# A nanobody against a Bacteroides DUF3850 protein

The nanobody covered a mixed surface on its target, a DUF3850 domain-containing protein from Bacteroides. A loop tryptophan and a helical tyrosine lay between a largely basic stretch and a loop presenting proline and isoleucine among charged residues.

Target sequence: MKHLIEVMFADAIPNFKLTITNIVMNHELKTWPPYYQAIIDGKKRFEIRKNDRCFSVGDVLRLREYDPIKEYDPITEKYTGRYCYVRVDYVLSDFLALEEDYVAMSITLIN

Starting nanobody: QVQLQESGGGLVQAGGSLRLSCVASGRTSSPPPMVWFRQAPGKERKFVAAILFGRTRYAESVKGRFTISRDNAKNTVHLQMNSLKPEDTAVYYCHSYYETSDDEYWGKGTQVTVSS

In silico complex, binder last:
């Protein structure tokens, strides 16, 4: 409770970067609708991606729901409008069962 | 890394049928979306049909005549084209997008010609 009150009063200072809405993302990824739903349901707690962005523990990923077979919309393209933020908690790389240059990441939803 | 190869095109009389196939080489752990497009001479490439998991979508001009299906065991997507019309004449392309790598792939196309 004291920490939340201090954060609320930080808005009275010109430098109020401590608001909960100031999430700094490192990477943005397209996520297919069934996988997106499984992530927000807390069932899919991992991501497997080509490591084209040097994913690291502590990274924040913005996962945007992207439906590649929907009709194109000139404003939203093929994004549905849903997104979430997750933090990378662990990175598995250079593993025999993974294709070269791929990583598996454990992720936790940021609420 | 992924290669898409279309087959099954040819010449057919109006009212006839053709079955196109798109075979993907190179594998993922998940079946990617597969989309059929077509391009008539001098025209822009147009959407025909798509499949992702169990979901399908069709262009209005082909609904009820075309059926898209997937054989995951063979990494193959089929387009059954019935009641073909001269306006269906085009080069048909398959296309896929892979979420894990953010890569797009196109096949080389297969010609479909419908004579009246």
């Amino acid at each position: 409770m004291k920490h939340l009150i201090e954060v609320m009063f930080a808005d009275a200072i010109p430098n109020f970067k401590l608001t909960i809405t100031n999430i700094v993302m490192n990477h943005e990824l397209k996520t297919w609708p069934p996988y997106y739903q499984a992530i927000i349901d807390g069932k899919k707690r991992f991501e497997i991606r080509k490591n084209d962005r040097c994913f690291s523990v502590g990274d924040v990923l913005r996962l945007r729901e992207y439906d590649p077979i929907k009709e194109y919309d000139p404003i939203t393209e093929k994004y549905t409008g849903r997104y979430c933020y997750v933090r990378v908690d662990y990175v598995l790389s250079d593993f025999l069962a993974l294709e070269e240059d791929y990583v598996a990441m454990s992720i936790t939803l940021i609420n | 890394q992924v290669q898409l190869q279309e087959s099954g095109g040819g010449l057919v009389q109006a009212g006839g049928s053709l079955r196109l196939s798109c075979v993907a080489s190179g594998r993922t752990s998940s079946p990617p979306p597969m989309v059929w497009f077509r391009q008539a001479p001098g025209k822009e490439r147009k959407f025909v049909a798509a499949i992702l998991f169990g979901r399908t979508r069709y262009a209005e001009s082909v609904k009820g005549r075309f059926t898209i299906s997937r054989d995951n065991a063979k990494n193959t997507v089929h387009l059954q084209m019935n009641s073909l019309k001269p306006e269906d004449t085009a080069v048909y392309y398959c296309h896929s997008y892979y979420e894990t790598s953010d890569d797009e792939y196109w096949g080389k196309g297969t010609q479909v010609t419908v004579s009246s």

Numbering runs sequentially along each chain, without an antibody scheme. All structures and outcomes here were predicted rather than measured, and real binding may differ.

At the start, all three of the binder's CDR loops converged on target Trp32. CDR2 also covered the target loop from Asp67 to Glu71, while CDR3 reached target Lys30, Arg49 and Lys50.

## Around target Trp32 and Tyr35

With Glu99→Tyr in CDR3, the first round's modelled complex seemed more tightly bound. The glutamate had formed a salt bridge with target Arg49, but sat close to the like charge of Glu47. Tyrosine packed against target Thr31, Trp32, Tyr35, Glu47 and Arg49, and hydrogen-bonded to both charged residues. A neutral ring with a hydroxyl probably suited this partly aromatic, partly charged site better. Binder Thr100 also gained contact with target Ile48 and Tyr102, while binder Asp102 lost its salt bridge to Lys30. This design became the current lead.

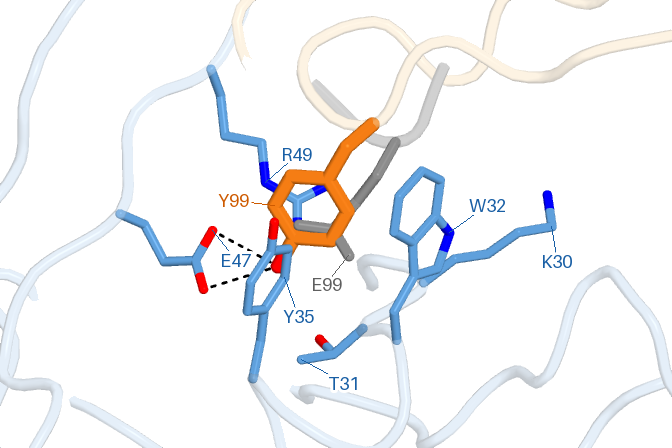
Glu99→Tyr, with the old side chain in gray, the new one in orange, and target residues including Trp32, Tyr35, Glu47 and Arg49 in blue. These views use one predicted model apiece and draw its polar contacts as dashes; some don't hold up in repeat predictions, and the text doesn't count them.

Phe53→Gln in CDR2 rendered the binder less sticky toward the target in the prediction. Phenylalanine had rested against target Trp32, Pro34 and Tyr35, whereas glutamine reached only Pro34. A flexible amide was apparently a poor substitute for a ring on this nonpolar patch, and Phe53 stayed.

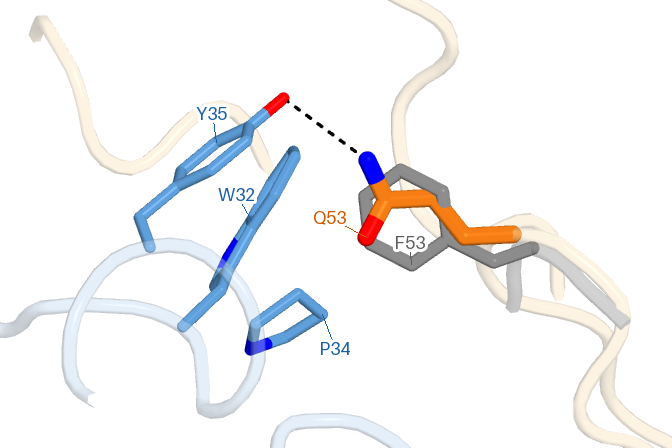
Phe53→Gln beside target Trp32, Pro34 and Tyr35.

For predicted binding, the neighbouring replacement Leu52→Val was very harmful. Leucine had spanned target Trp32, Pro68 and Ile69. The shorter, β-branched valine may have been unable to bridge them, but the variant could not be placed reliably on the target, so there were no new contacts to inspect.

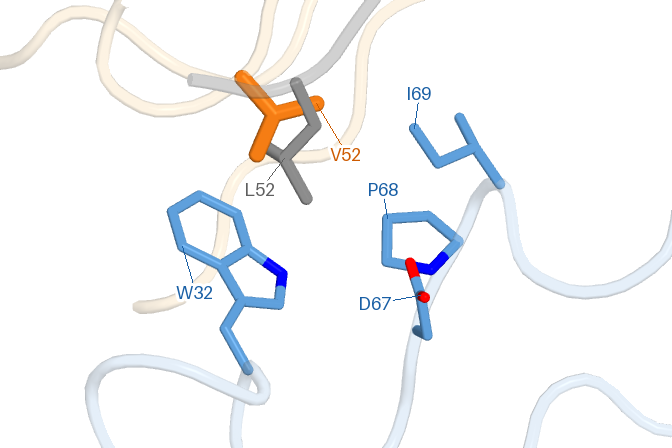
Leu52→Val with target Trp32, Asp67, Pro68 and Ile69.

## CDR3 and the edge of CDR1

For Asp102→Trp in CDR3, computed binding was lower. In the current lead, the aspartate had paired with target Arg53. Tryptophan gave up that salt bridge and lay against target Lys30, Trp32 and Tyr66. The added packing did not pay, perhaps because so bulky a group was awkward at this point in the loop.

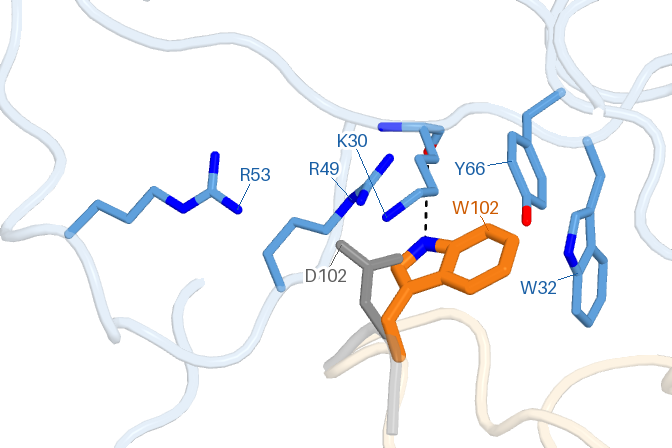
Asp102→Trp among target Lys30, Trp32, Arg53 and Tyr66.

As for Tyr99→Arg/Thr100→Asn/Ser101→Gly, the binder ended up with worse predicted binding than the current lead. Arg99 abandoned the tyrosine's site and touched only target Tyr102. Asn100 settled against target Lys30, Thr31, Trp32 and Arg49, without the threonine's backbone hydrogen bond to Lys50. Gly101 exchanged the serine's contact with target Lys50 for a backbone hydrogen bond to Lys30. Binder Leu52 and Phe53 both came off Trp32. The loop had evidently rearranged, though no single replacement could be blamed.

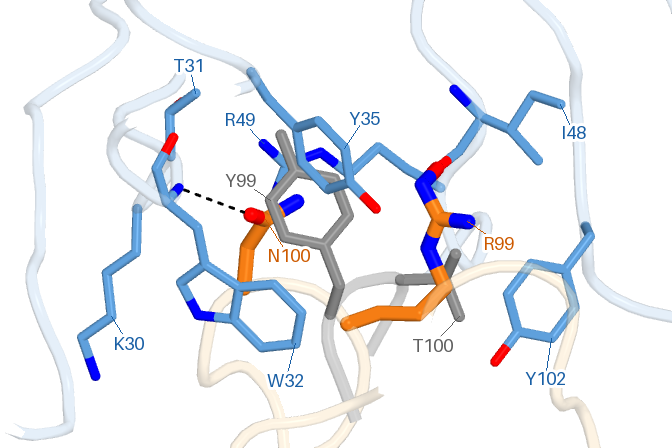
Tyr99→Arg/Thr100→Asn with target Lys30, Trp32, Tyr35, Arg49 and Tyr102.

The binder with Pro31→Met in CDR1 was predicted to be a hit comparable to the current lead. Both side chains merely grazed target Trp32, suggesting that this position contributed little. Binder Tyr97 lost a contact with target Pro68 at no evident cost, and the replacement was not kept.

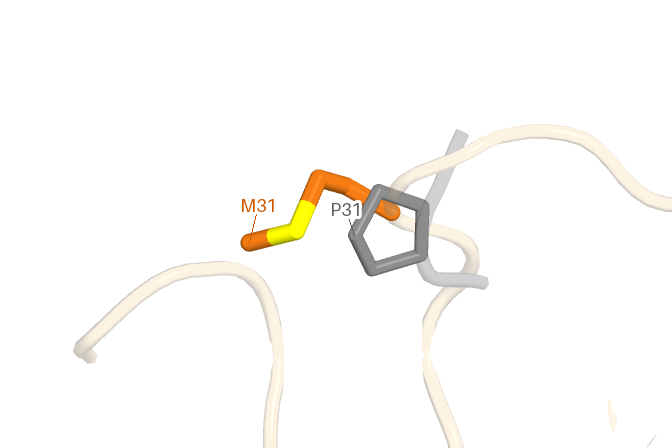
Pro31→Met, with no target residue near enough to be drawn.

With Asp102→Gly, the modelled complex seemed more tightly bound, and this variant became the current lead. The contacts did not explain the gain. Glycine lost the salt bridge to target Arg53 and made no lasting contact of its own, while binder Phe53 slipped off target Trp32. Extra backbone freedom in CDR3 was one possible reason.

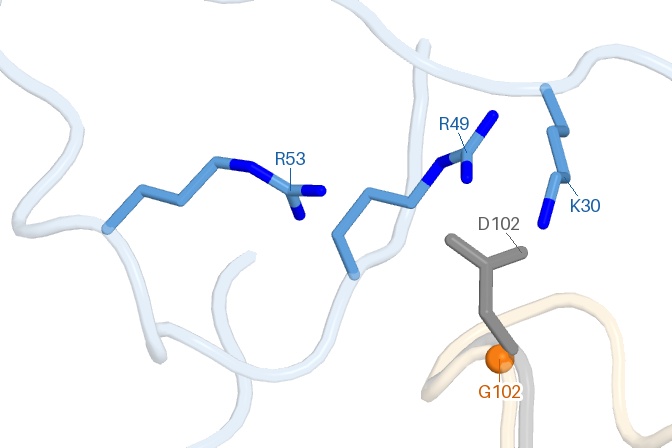
Asp102→Gly near target Lys30, Arg49 and Arg53.

Tyr99→Lys rendered the binder far less sticky in the prediction, leaving no dependable binding arrangement. Lysine had no ring to lay against target Trp32 and Tyr35. Although its charge might have complemented target Glu47, it would also have approached Arg49, the reverse of the original glutamate's likely difficulty.

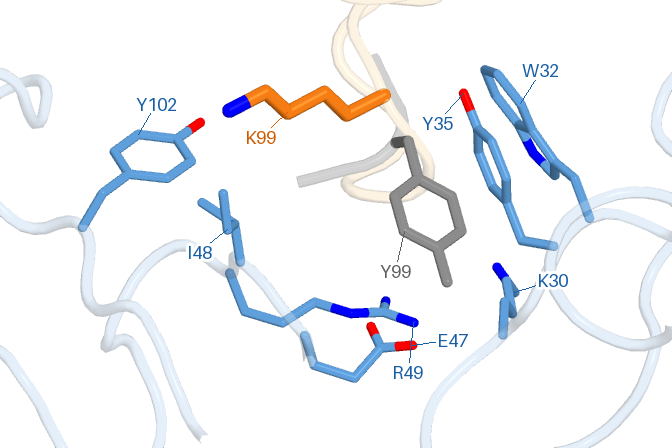
Tyr99→Lys with target Trp32, Tyr35, Glu47 and Arg49.

## From the target's Ile69 loop to Trp32

For computed binding, Arg55→Tyr/Arg57→Tyr/Tyr97→Asp was very harmful. In the current lead, Arg55 had formed a salt bridge with target Asp67 and leaned on Ile69. Arg57 had hydrogen-bonded to the backbone of target Ile69 and Lys70, and Tyr97 had touched Trp32. The variant's position on the target was uncertain. Losing the arginines' polar grip was a plausible cause, but could not be separated from the change at 97.

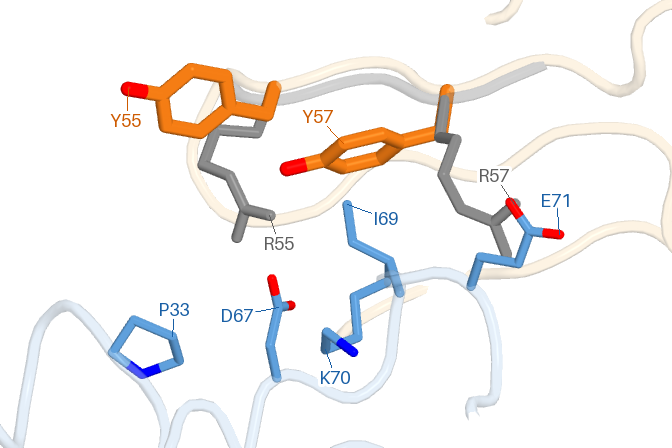
Arg55→Tyr/Arg57→Tyr laid onto the earlier design's pose, with target Asp67, Ile69, Lys70 and Glu71.

For Arg57→Leu/Tyr97→Ser/Tyr99→Phe, expected binding was much lower, and no convincing complex emerged. Leucine could not donate the arginine's hydrogen bonds to the target backbone, and serine offered little surface to target Trp32. Phenylalanine kept the ring at 99 but lacked a hydroxyl for target Glu47 and Arg49. With all three changed together, this round did not establish what the hydroxyl alone was worth.

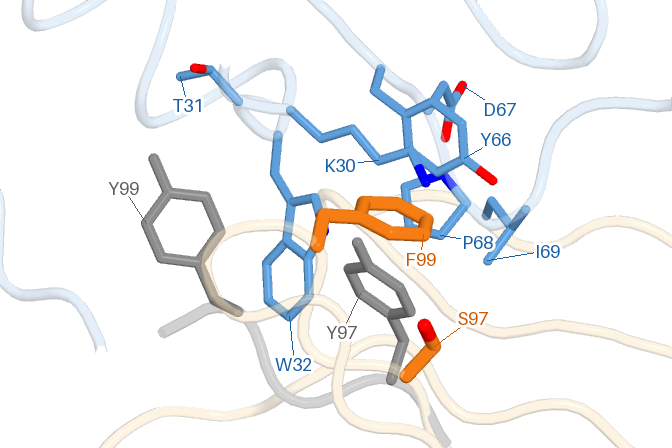
Tyr97→Ser/Tyr99→Phe laid onto the earlier design's pose, with target Lys30, Thr31, Trp32 and Tyr66.

As for Pro33→Ile/Leu52→Ile/Tyr99→Val, the binder ended up binding far worse in the model, with no trustworthy placement. Pro33 had rested on target Trp32 and Pro68, and Leu52 on Pro68 and Ile69. All three newcomers were hydrophobic but β-branched, so shape may have been the problem, and valine could hardly have filled the tyrosine's site.

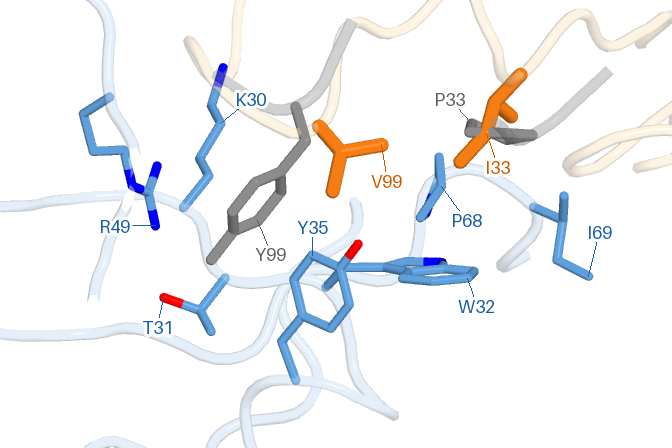
Pro33→Ile/Tyr99→Val with target Trp32, Tyr35, Arg49 and Pro68.

The binder with Pro33→Ala/Tyr97→Arg/Gly102→Asp was a stronger predicted hit than the current lead, and took its place. Ala33 preserved the proline's contacts with target Trp32 and Pro68. Arg97 still lay against Trp32, despite the nearby positive charge of target Lys30. Where glycine had made no stable contact, the restored Asp102 bridged to both target Lys30 and Arg53, although it approached Asp52. Binder Asp103 gained a salt bridge with target Lys50, and Tyr99 added a backbone hydrogen bond to Arg49.

Better charge pairing along CDR3 may have outweighed the repulsions, but the credit belonged to the whole set. Since removing Asp102 had helped earlier, its value probably depended on the surrounding residues.

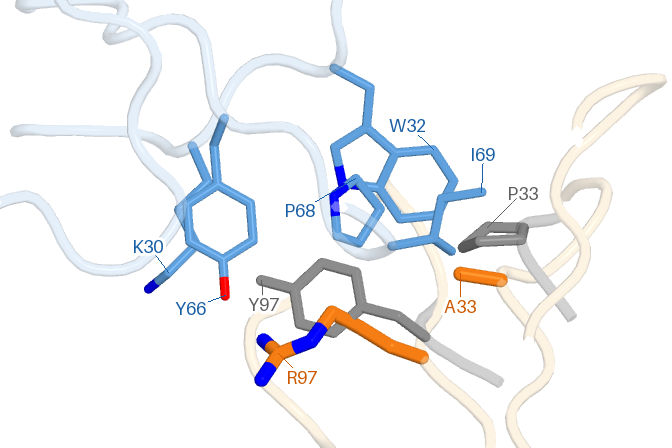
Pro33→Ala/Tyr97→Arg with target Lys30, Trp32, Tyr66 and Pro68.

## CDR2 together with binder position 99

With Ile51→Thr/Arg55→Gly/Tyr99→Met, the predicted complex seemed much more loosely bound, and its geometry was unresolved. Ile51 had only brushed target Ile69, so the other replacements were likelier causes. Glycine removed the partner of target Asp67, and methionine offered neither the ring nor the hydroxyl of Tyr99.

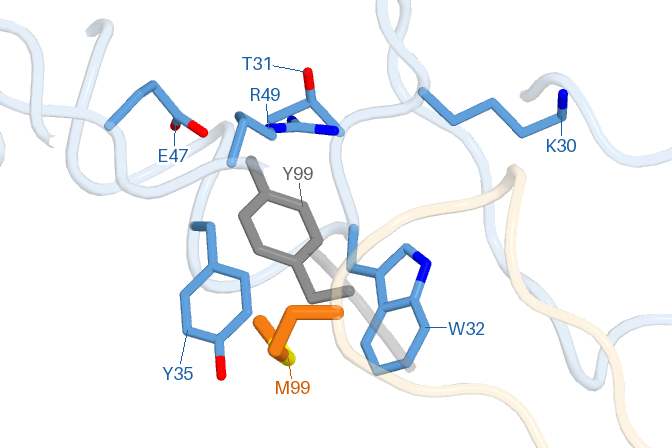
Tyr99→Met laid onto the earlier design's pose, with target Trp32, Tyr35, Glu47 and Arg49.

Leu52→Tyr/Phe53→Leu/Tyr99→Leu rendered the modelled binder far less sticky. Tyr52 kept target Pro68 and Ile69 and gained Pro34, while Leu53 kept Pro34 and Tyr35, but both lost Trp32. Leu99 still touched target Trp32, Tyr35 and Arg49, without the tyrosine's hydrogen bonds. Binder Arg55 also lifted off target Ile69, and a new contact between binder Ser29 and target Tyr102 did not compensate. Hydrophobic coverage alone was apparently insufficient.

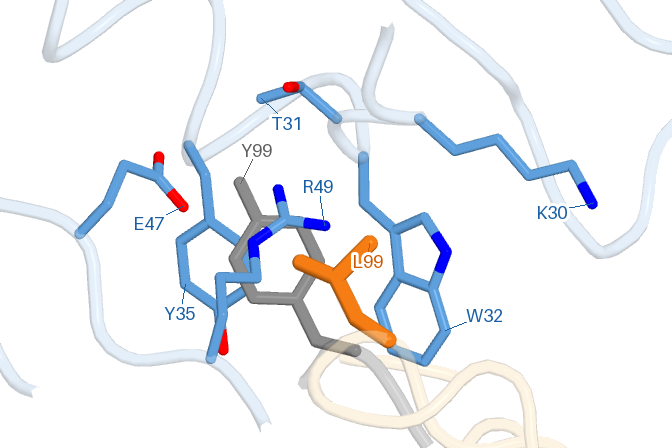
Tyr99→Leu among target Trp32, Tyr35, Glu47 and Arg49.

For expected binding, Ile51→Val/Phe53→Gly/Tyr99→Arg was very harmful, and the binder found no well-defined seat. Valine trimmed a residue only marginally in contact with target Ile69. The other replacements removed two rings that had each met target Trp32 and Tyr35, probably the greater loss. The current lead stood.

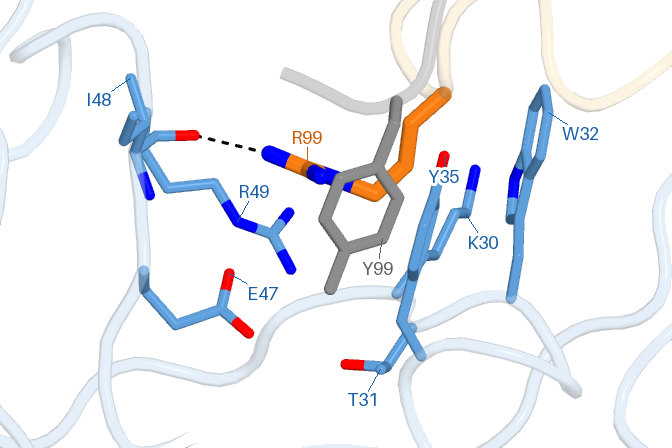
Tyr99→Arg with target Trp32, Tyr35, Glu47, Ile48 and Arg49.

## CDR1 beside target Glu99

For Arg27→Asp, predicted binding was about steady. The arginine had packed against target Glu99 and formed a salt bridge with it, whereas aspartate put like charges together. Elsewhere, binder Arg97 gained packing and a hydrogen bond with target Tyr66, Ala33 lost touch with Trp32, and Tyr99 lost its backbone bond to Arg49. Binder Asp102 also moved clear of target Asp52. Perhaps these shifts balanced out, or the salt bridge was worth little. Arg27 was retained.

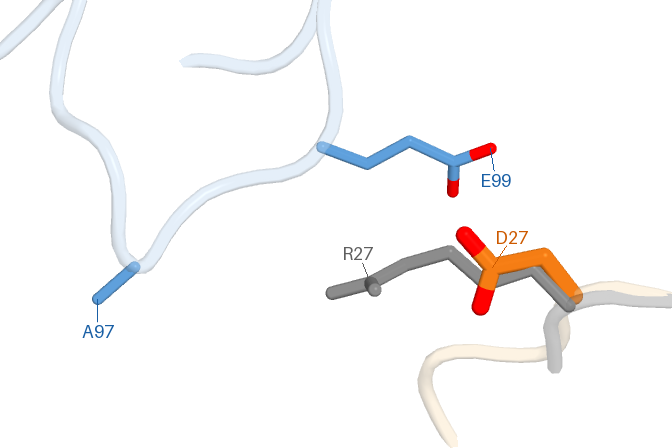
Arg27→Asp near target Ala97 and Glu99.

## The interface as a whole

The best design came from the twelfth round and was predicted to bind far better than the start, with a confidently modelled interface. Its net replacements were Pro33→Ala/Tyr97→Arg/Glu99→Tyr, since position 102 had returned to aspartate.

Final nanobody: QVQLQESGGGLVQAGGSLRLSCVASGRTSSPPAMVWFRQAPGKERKFVAAILFGRTRYAESVKGRFTISRDNAKNTVHLQMNSLKPEDTAVYYCHSRYYTSDDEYWGKGTQVTVSS

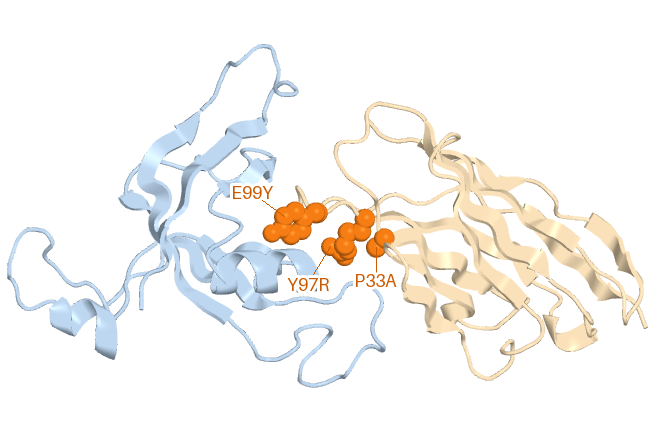
The whole final complex, with the target in pale blue, the binder in pale orange, and side chains that differ from the start as orange spheres.

The predictions favored a binder that surrounded target Trp32 and made polar contacts on either side. The clearest preference was for tyrosine at binder position 99, packing against target Trp32 and Tyr35 while hydrogen-bonding to Glu47 and Arg49. In CDR2, they favored the reach of leucine at 52 and an aromatic ring at 53. Binder Arg55 and Arg57 held the target's Ile69 loop in every lead, although they were only ever replaced alongside other residues.

Alanine at binder position 33, arginine at 97 and aspartate at 102 were favored as a set, with the acidic end of CDR3 facing target Lys30, Lys50 and Arg53. Binder positions 27 and 31 tolerated the replacements tried. The predictions argued against a charged side chain at 99, shortening 52 to valine, a polar amide at 53, and a bulky tryptophan at 102.